Designing an antibody Fv against ribosome-binding factor A

The site on ribosome-binding factor A from Thermodesulfatator posed a problem of mixed charge. Its helices and adjoining loop carried glutamates alongside arginines and lysines, with an exposed tyrosine among them, so a binder side chain suited to one neighbor could easily repel the next. All structures and binding effects described here came from prediction, not measurement.

Target sequence: MKGHRDRRMADFIQEEISQIIREEISDPAFKEMITISRVEVSPDLKHARVYYQVHGGEEAEALVAQGFKRASSYIRRLIAKRLYTKFVPEIDFIPDKRTEEEARLEELFARIRHE

Starting Fv: VH: EVQLQQSGPELVKPGASVKMSCKASGYDFADHDMHWVKQKPGQGLEWIGYIFPFFDEIKYNEKFKGKATLTSDKSSSTAYMELSSLTSEDSAVYYCARLRRGNYWGQGTLVTVSA VL: DIVMTQSPATLSVTPGDRVSLSCRASQSVRDYLHWYRQKSHESPRLLIKYANTLESGIPSRFSGSGSGSDFTLSINSVEPEDVGVYYCQNKYSSVLTFGSGTKLEIK

Numbering runs sequentially along each chain rather than following an antibody scheme; residues marked heavy or light belong to the binder. In the starting model, heavy D28 and D31 faced a basic patch at target R77 and K81, while heavy F52, F54 and F55 gathered around target Y74. Heavy R100 and R101 paired with target E24, and the light chain covered target R22, E23, K31 and E32. Each trial was built on the baseline, the best design up to that point.

Trial 1. Relative to the starting baseline, heavy D31I with light Y92R made the predicted interaction far weaker. In CDR-H1, heavy D31 had formed salt bridges with target R77 and K81 and a backbone hydrogen bond to target Y74; in CDR-L3, light Y92 had hydrogen-bonded to target E32. The variant could not be placed reliably. Isoleucine cannot pair with a basic patch, making it a plausible culprit, but the substitutions were not separated.

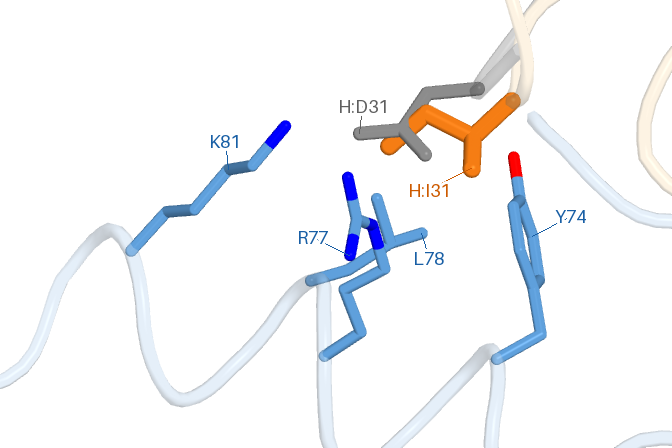
Heavy D31I overlaid on the earlier complex near target Y74, R77, L78 and K81, with the old side chain gray, the new one orange and target residues blue. Throughout, dashed lines are the polar contacts of just the one model drawn; the text follows the consensus of the predictions, so the two can differ.

Trial 2. With heavy F52Y and light Y92S in place, the Fv was predicted to bind far worse. Heavy F52, in CDR-H2, had rested against target Y74, and light Y92 against target E32. No dependable complex emerged, leaving open whether the added hydroxyl, the lost ring or both were responsible.

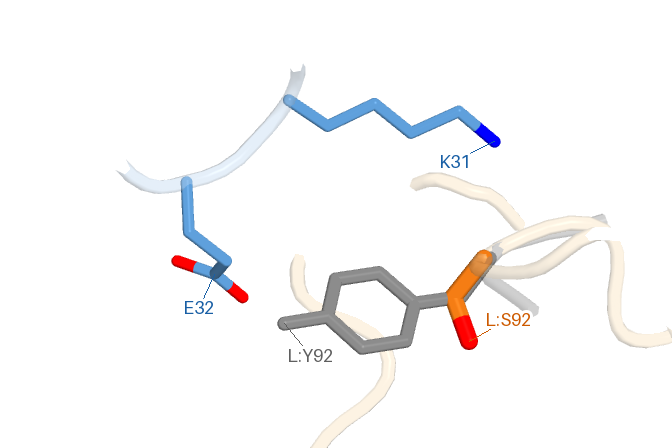
Light Y92S overlaid on the earlier complex beside target K31 and E32.

Trial 3. The outcome of heavy D33A with heavy N103D was a predicted gain in binding, and both entered the baseline. Neither position, in CDR-H1 and CDR-H3 respectively, touched the target consistently before or after. Moving a carboxylate between the loops may have altered their conformation, but the contacts did not explain the gain.

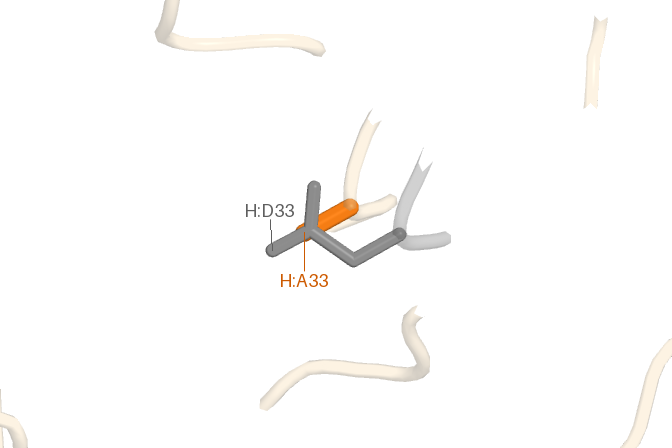
Heavy D33A, with no target residue close enough to draw.

Trial 4. After heavy R101T, predicted affinity was about the same, and arginine stayed. This CDR-H3 residue had formed salt bridges with target E16 and E24, but lay close to the like-charged target R82. Threonine still packed against E24 and hydrogen-bonded to it, as did heavy H32, while heavy D31 and light Y32 gained packing on target R77 and R22, respectively. Those contacts and relief of the repulsion may have offset the lost ion pairs.

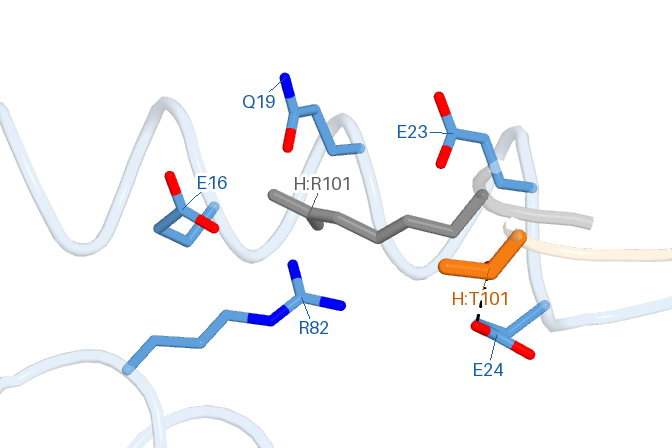
Heavy R101T among target E16, Q19, E23, E24 and R82.

Trial 5. What heavy A33D with heavy R100A did was sharply reduce predicted binding. Heavy A33 had made no persistent contact, whereas heavy R100, in CDR-H3, had lain against target E23 and E24. The variant found no trustworthy binding mode. Because it also reversed part of trial 3, the loss could not be assigned to removing the arginine.

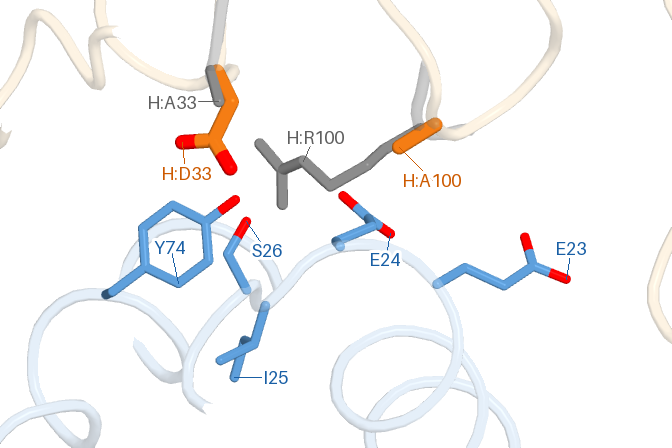
Heavy R100A and A33D overlaid on the earlier complex near target E23, E24, I25, S26 and Y74.

Trial 6. The calculations indicated that heavy Y50K was roughly neutral toward complex formation, so it was not kept. The CDR-H2 tyrosine had only grazed target S26, while lysine hydrogen-bonded to it. A new bond to an exposed serine competes with water, which may be why it added so little.

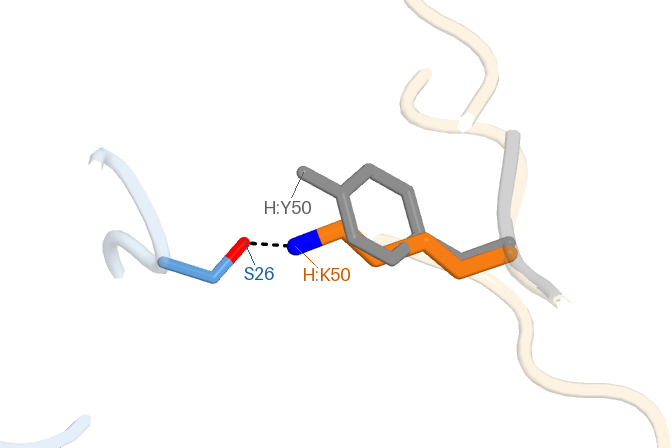
Heavy Y50K beside target S26.

Trial 7. Relative to the baseline, heavy F55Y with light Y32K made the modelled interaction far weaker. Heavy F55, in CDR-H2, had packed against target Y74, and light Y32, in CDR-L1, against target K31. The new arrangement was too uncertain to read. An aromatic ring suits a lysine neighbor better than another lysine does, although the heavy-chain hydroxyl could also have been at fault.

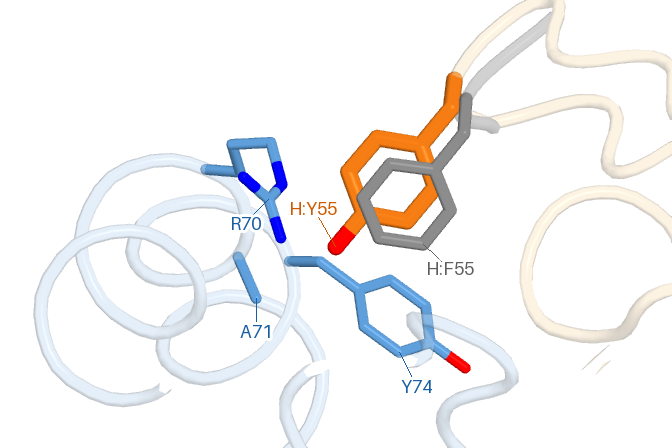
Heavy F55Y near target R70, A71 and Y74.

Trial 8. With light K91Q in place, the Fv was predicted to bind better, and this became the baseline. Both residues at this CDR-L3 position made a backbone hydrogen bond to target K31, so the contacts offered no explanation. The shorter, neutral glutamine may simply have fitted its surroundings more comfortably.

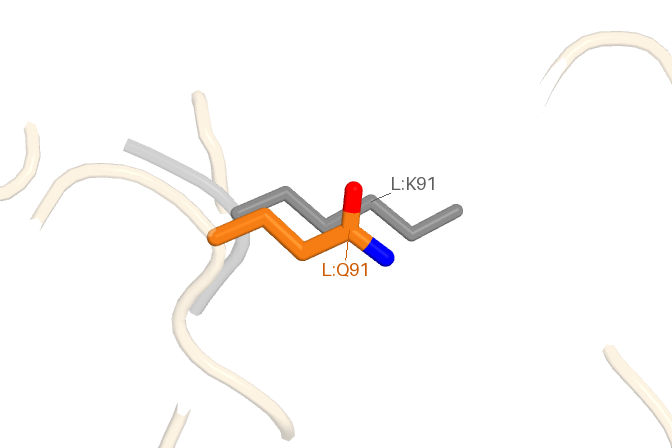
Light K91Q, with no target residue within drawing range.

Trial 9. The outcome of light Y92L was no real change in predicted binding, and tyrosine was retained. By now it only brushed target K31; leucine packed against that residue, while heavy R101 lost its salt bridge to target E16. On this baseline, the position apparently needed neither a ring nor a hydroxyl.

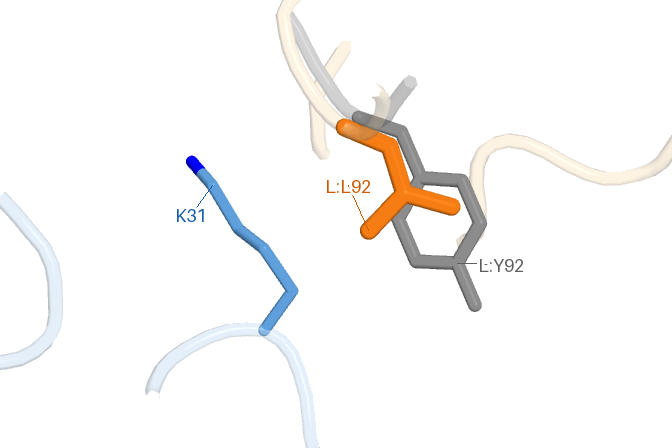
Light Y92L beside target K31.

Trial 10. After light R30K, predicted affinity was lower. The CDR-L1 arginine had hydrogen-bonded to the backbone of target K31 and leaned on target M33; lysine instead lay against target E32. Light Y92 also gained packing on E32 and heavy E57 paired with target R70, but heavy R101 lost target E16. Positive charge alone seemed insufficient, perhaps because lysine lacks the reach and hydrogen-bonding geometry of a guanidinium group.

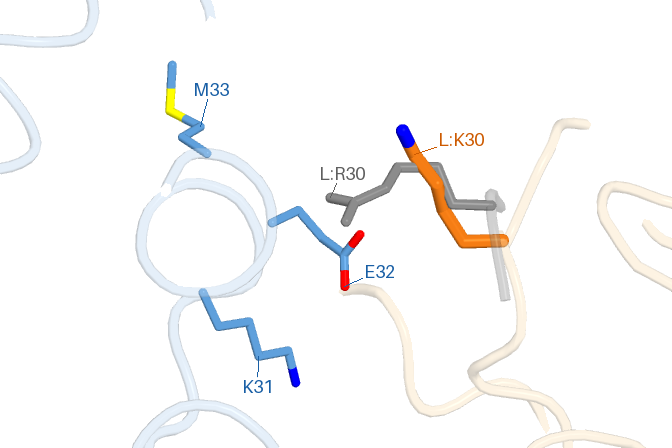
Light R30K near target K31, E32 and M33.

Trial 11. Together, heavy Y50E and heavy F54I greatly reduced predicted binding. Heavy Y50 had rested on target S26, and heavy F54 on target Y74 and R77, but the variant gave no credible complex. Isoleucine lacks the flat face that suits tyrosine and arginine partners. Still, tolerance of lysine at heavy position 50 did not clear glutamate of blame.

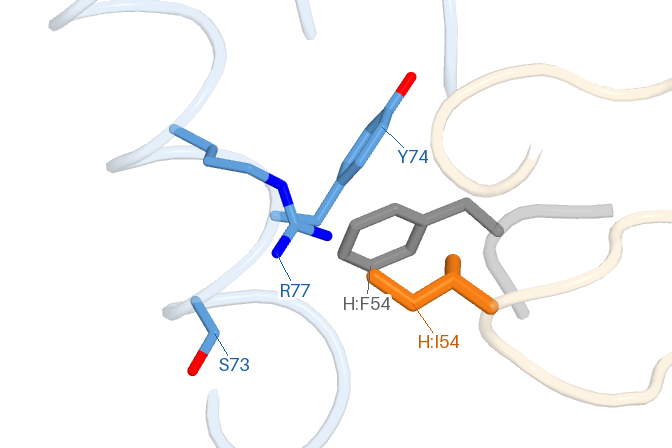
Heavy F54I near target S73, Y74 and R77.

Trial 12. The calculations indicated that light R30G disfavored complex formation. Glycine lost the arginine's hold on the target K31 backbone and on M33, and made no lasting contact of its own. Alongside the lysine result, this suggested that arginine's particular shape mattered here.

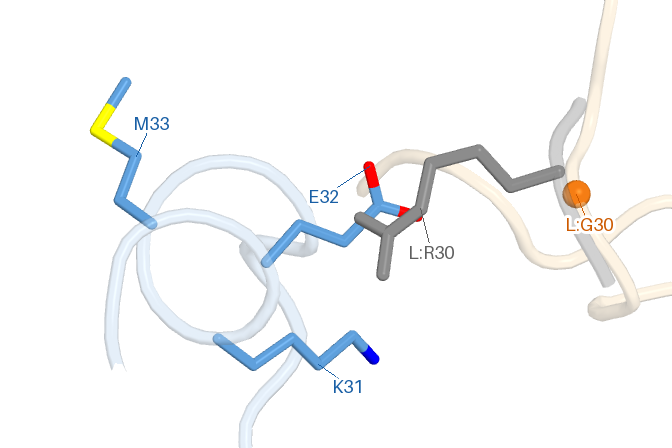
Light R30G near target K31, E32 and M33.

Trial 13. Relative to the baseline, light Y50Q made the predicted interaction far weaker. This CDR-L2 tyrosine had packed across target R22 and E23 while hydrogen-bonding to the R22 backbone. Glutamine still hydrogen-bonded to R22 but lost the packing. With nothing else substituted, the ring's broad contact with the helix was the likeliest missing ingredient.

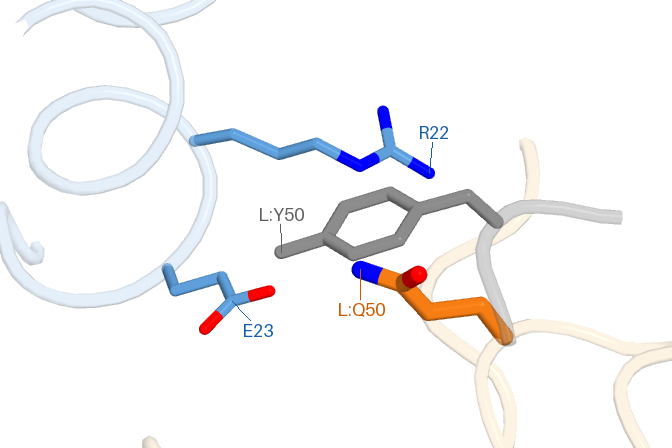
Light Y50Q beside target R22 and E23.

Trial 14. With heavy F55Y and light D31G in place, the Fv was expected to bind far worse, and it could not be positioned with any certainty. Heavy F55 had contacted target Y74, and light D31, in CDR-L1, had formed a salt bridge with target R22 that glycine cannot make. Heavy F55Y had now appeared in two large losses, but each time with a partner that could account for the result.

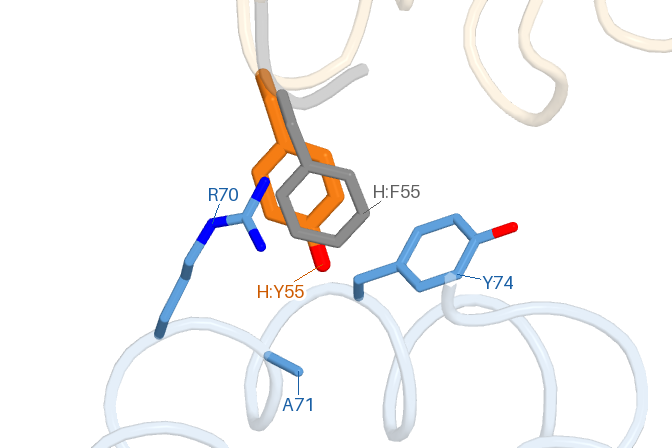
Heavy F55Y next to target R70, A71 and Y74.

Trial 15. The outcome of heavy R100G was a predicted gain in binding, and it joined the baseline. The arginine had packed against target E23 but sat close to the positive target K31; glycine scarcely reached E23. Relief of that repulsion, or extra backbone freedom in CDR-H3, may have helped. Alanine would also have removed the charge in trial 5, so either the accompanying heavy A33D masked a benefit there or glycine offered something alanine could not.

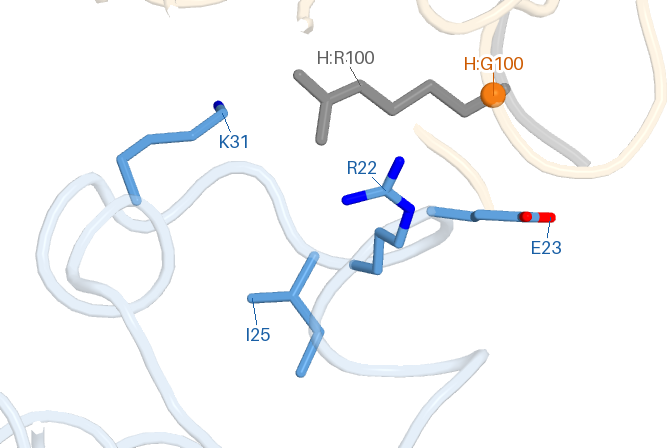
Heavy R100G near target R22, E23, I25 and K31.

Trial 16. After light E55V, predicted affinity was essentially unchanged, and glutamate stayed. Neither side chain at this CDR-L2 position engaged the target steadily, consistent with the indifference to swapping charge for a hydrophobe.

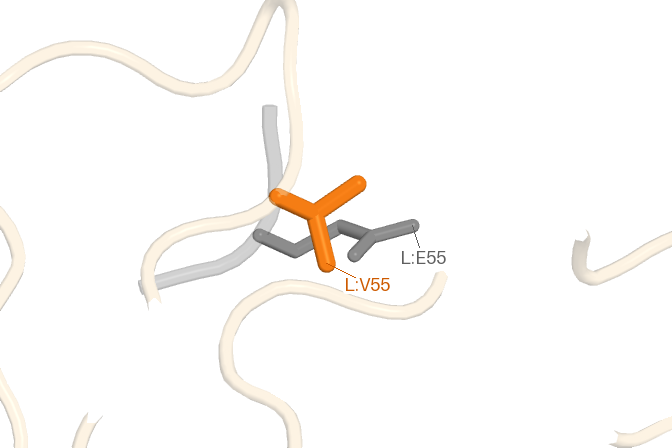
Light E55V, with no target residue near enough to show.

Trial 17. Light Q91R with light V95P sharply reduced predicted binding. Arginine lost glutamine's backbone hydrogen bond and only skimmed target K31, while light position 95 remained out of contact. Heavy R101 gave up its packing on target Q19 and E24 and its salt bridge to E24. New hydrogen bonds to E24 from heavy H32 and the heavy R101 backbone, plus a salt bridge from light R30 to target E32, apparently did not compensate. Proline may have distorted CDR-L3 and shifted the wider interface.

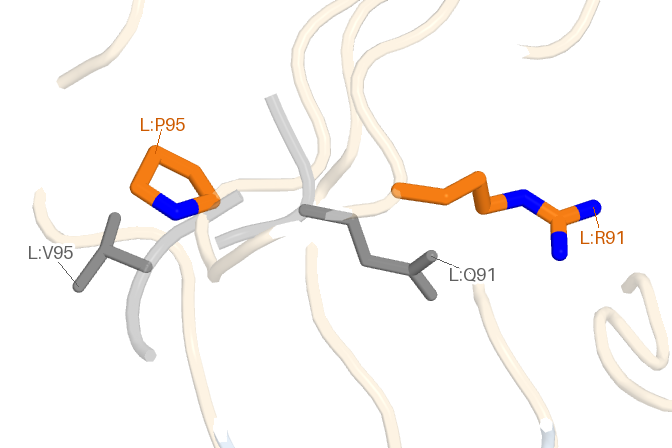
Light Q91R and V95P, with no target residue close enough to draw.

Trial 18. The calculations indicated that light T53K with light Q91R was about neutral toward complex formation, and neither was kept. Light position 53, in CDR-L2, stayed clear of the target, and arginine again traded the backbone bond for a glancing contact with target K31. This cast suspicion on proline in trial 17, although lysine could have compensated here. It also argued against charge removal as the whole explanation for light K91Q.

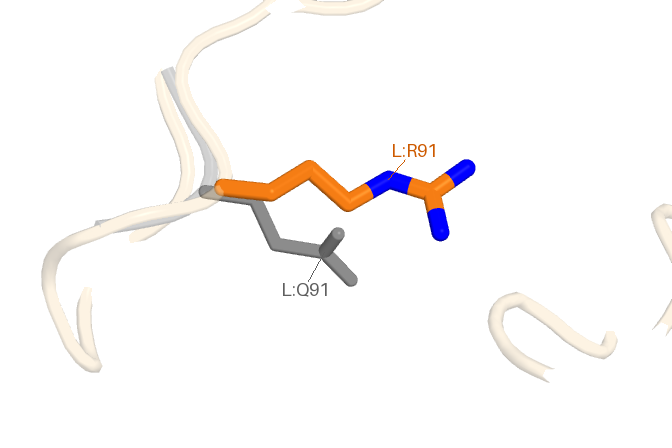
Light Q91R, with no target residue within drawing range.

The best design overall was that of trial 15, carrying heavy D33A, R100G and N103D with light K91Q. It was predicted to bind far better than the starting Fv, with a well-defined modelled interface.

Final Fv: VH: EVQLQQSGPELVKPGASVKMSCKASGYDFADHAMHWVKQKPGQGLEWIGYIFPFFDEIKYNEKFKGKATLTSDKSSSTAYMELSSLTSEDSAVYYCARLGRGDYWGQGTLVTVSA VL: DIVMTQSPATLSVTPGDRVSLSCRASQSVRDYLHWYRQKSHESPRLLIKYANTLESGIPSRFSGSGSGSDFTLSINSVEPEDVGVYYCQNQYSSVLTFGSGTKLEIK

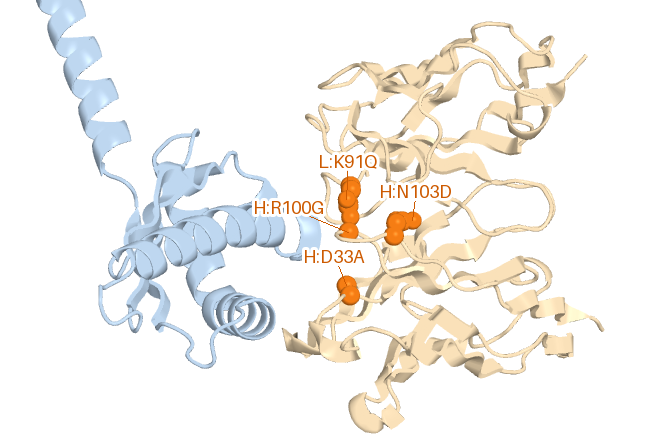
The final complex, with the target pale blue, the binder pale orange and side chains differing from the start shown as orange spheres.

For this target, the predictions most clearly favored an aromatic ring at light Y50, across target R22 and E23, and arginine at light R30, reaching the target K31 backbone. They favored glycine over arginine at heavy position 100 and glutamine over lysine at light position 91, along with heavy A33 and D103 as a pair.

The modelled interface also rested on carboxylates at heavy D28 and D31 facing target R77 and K81, and at light D31 facing target R22. Aromatic rings at heavy F52, F54 and F55 surrounded target Y74, and light Y32 met target K31. These looked worth preserving, though none was tested alone. Heavy R101 engaged target E16, Q19 and E24 but tolerated threonine, just as heavy Y50 tolerated lysine and light Y92 leucine.

The predictions argued against trading aromatic packing for a polar contact alone at light position 50, against stripping carboxylates from opposite the basic residues and, more tentatively, against proline at light position 95. Positive side chains called for a check of their neighbors, since target K31 and R82 lay close to the very glutamates that would attract them.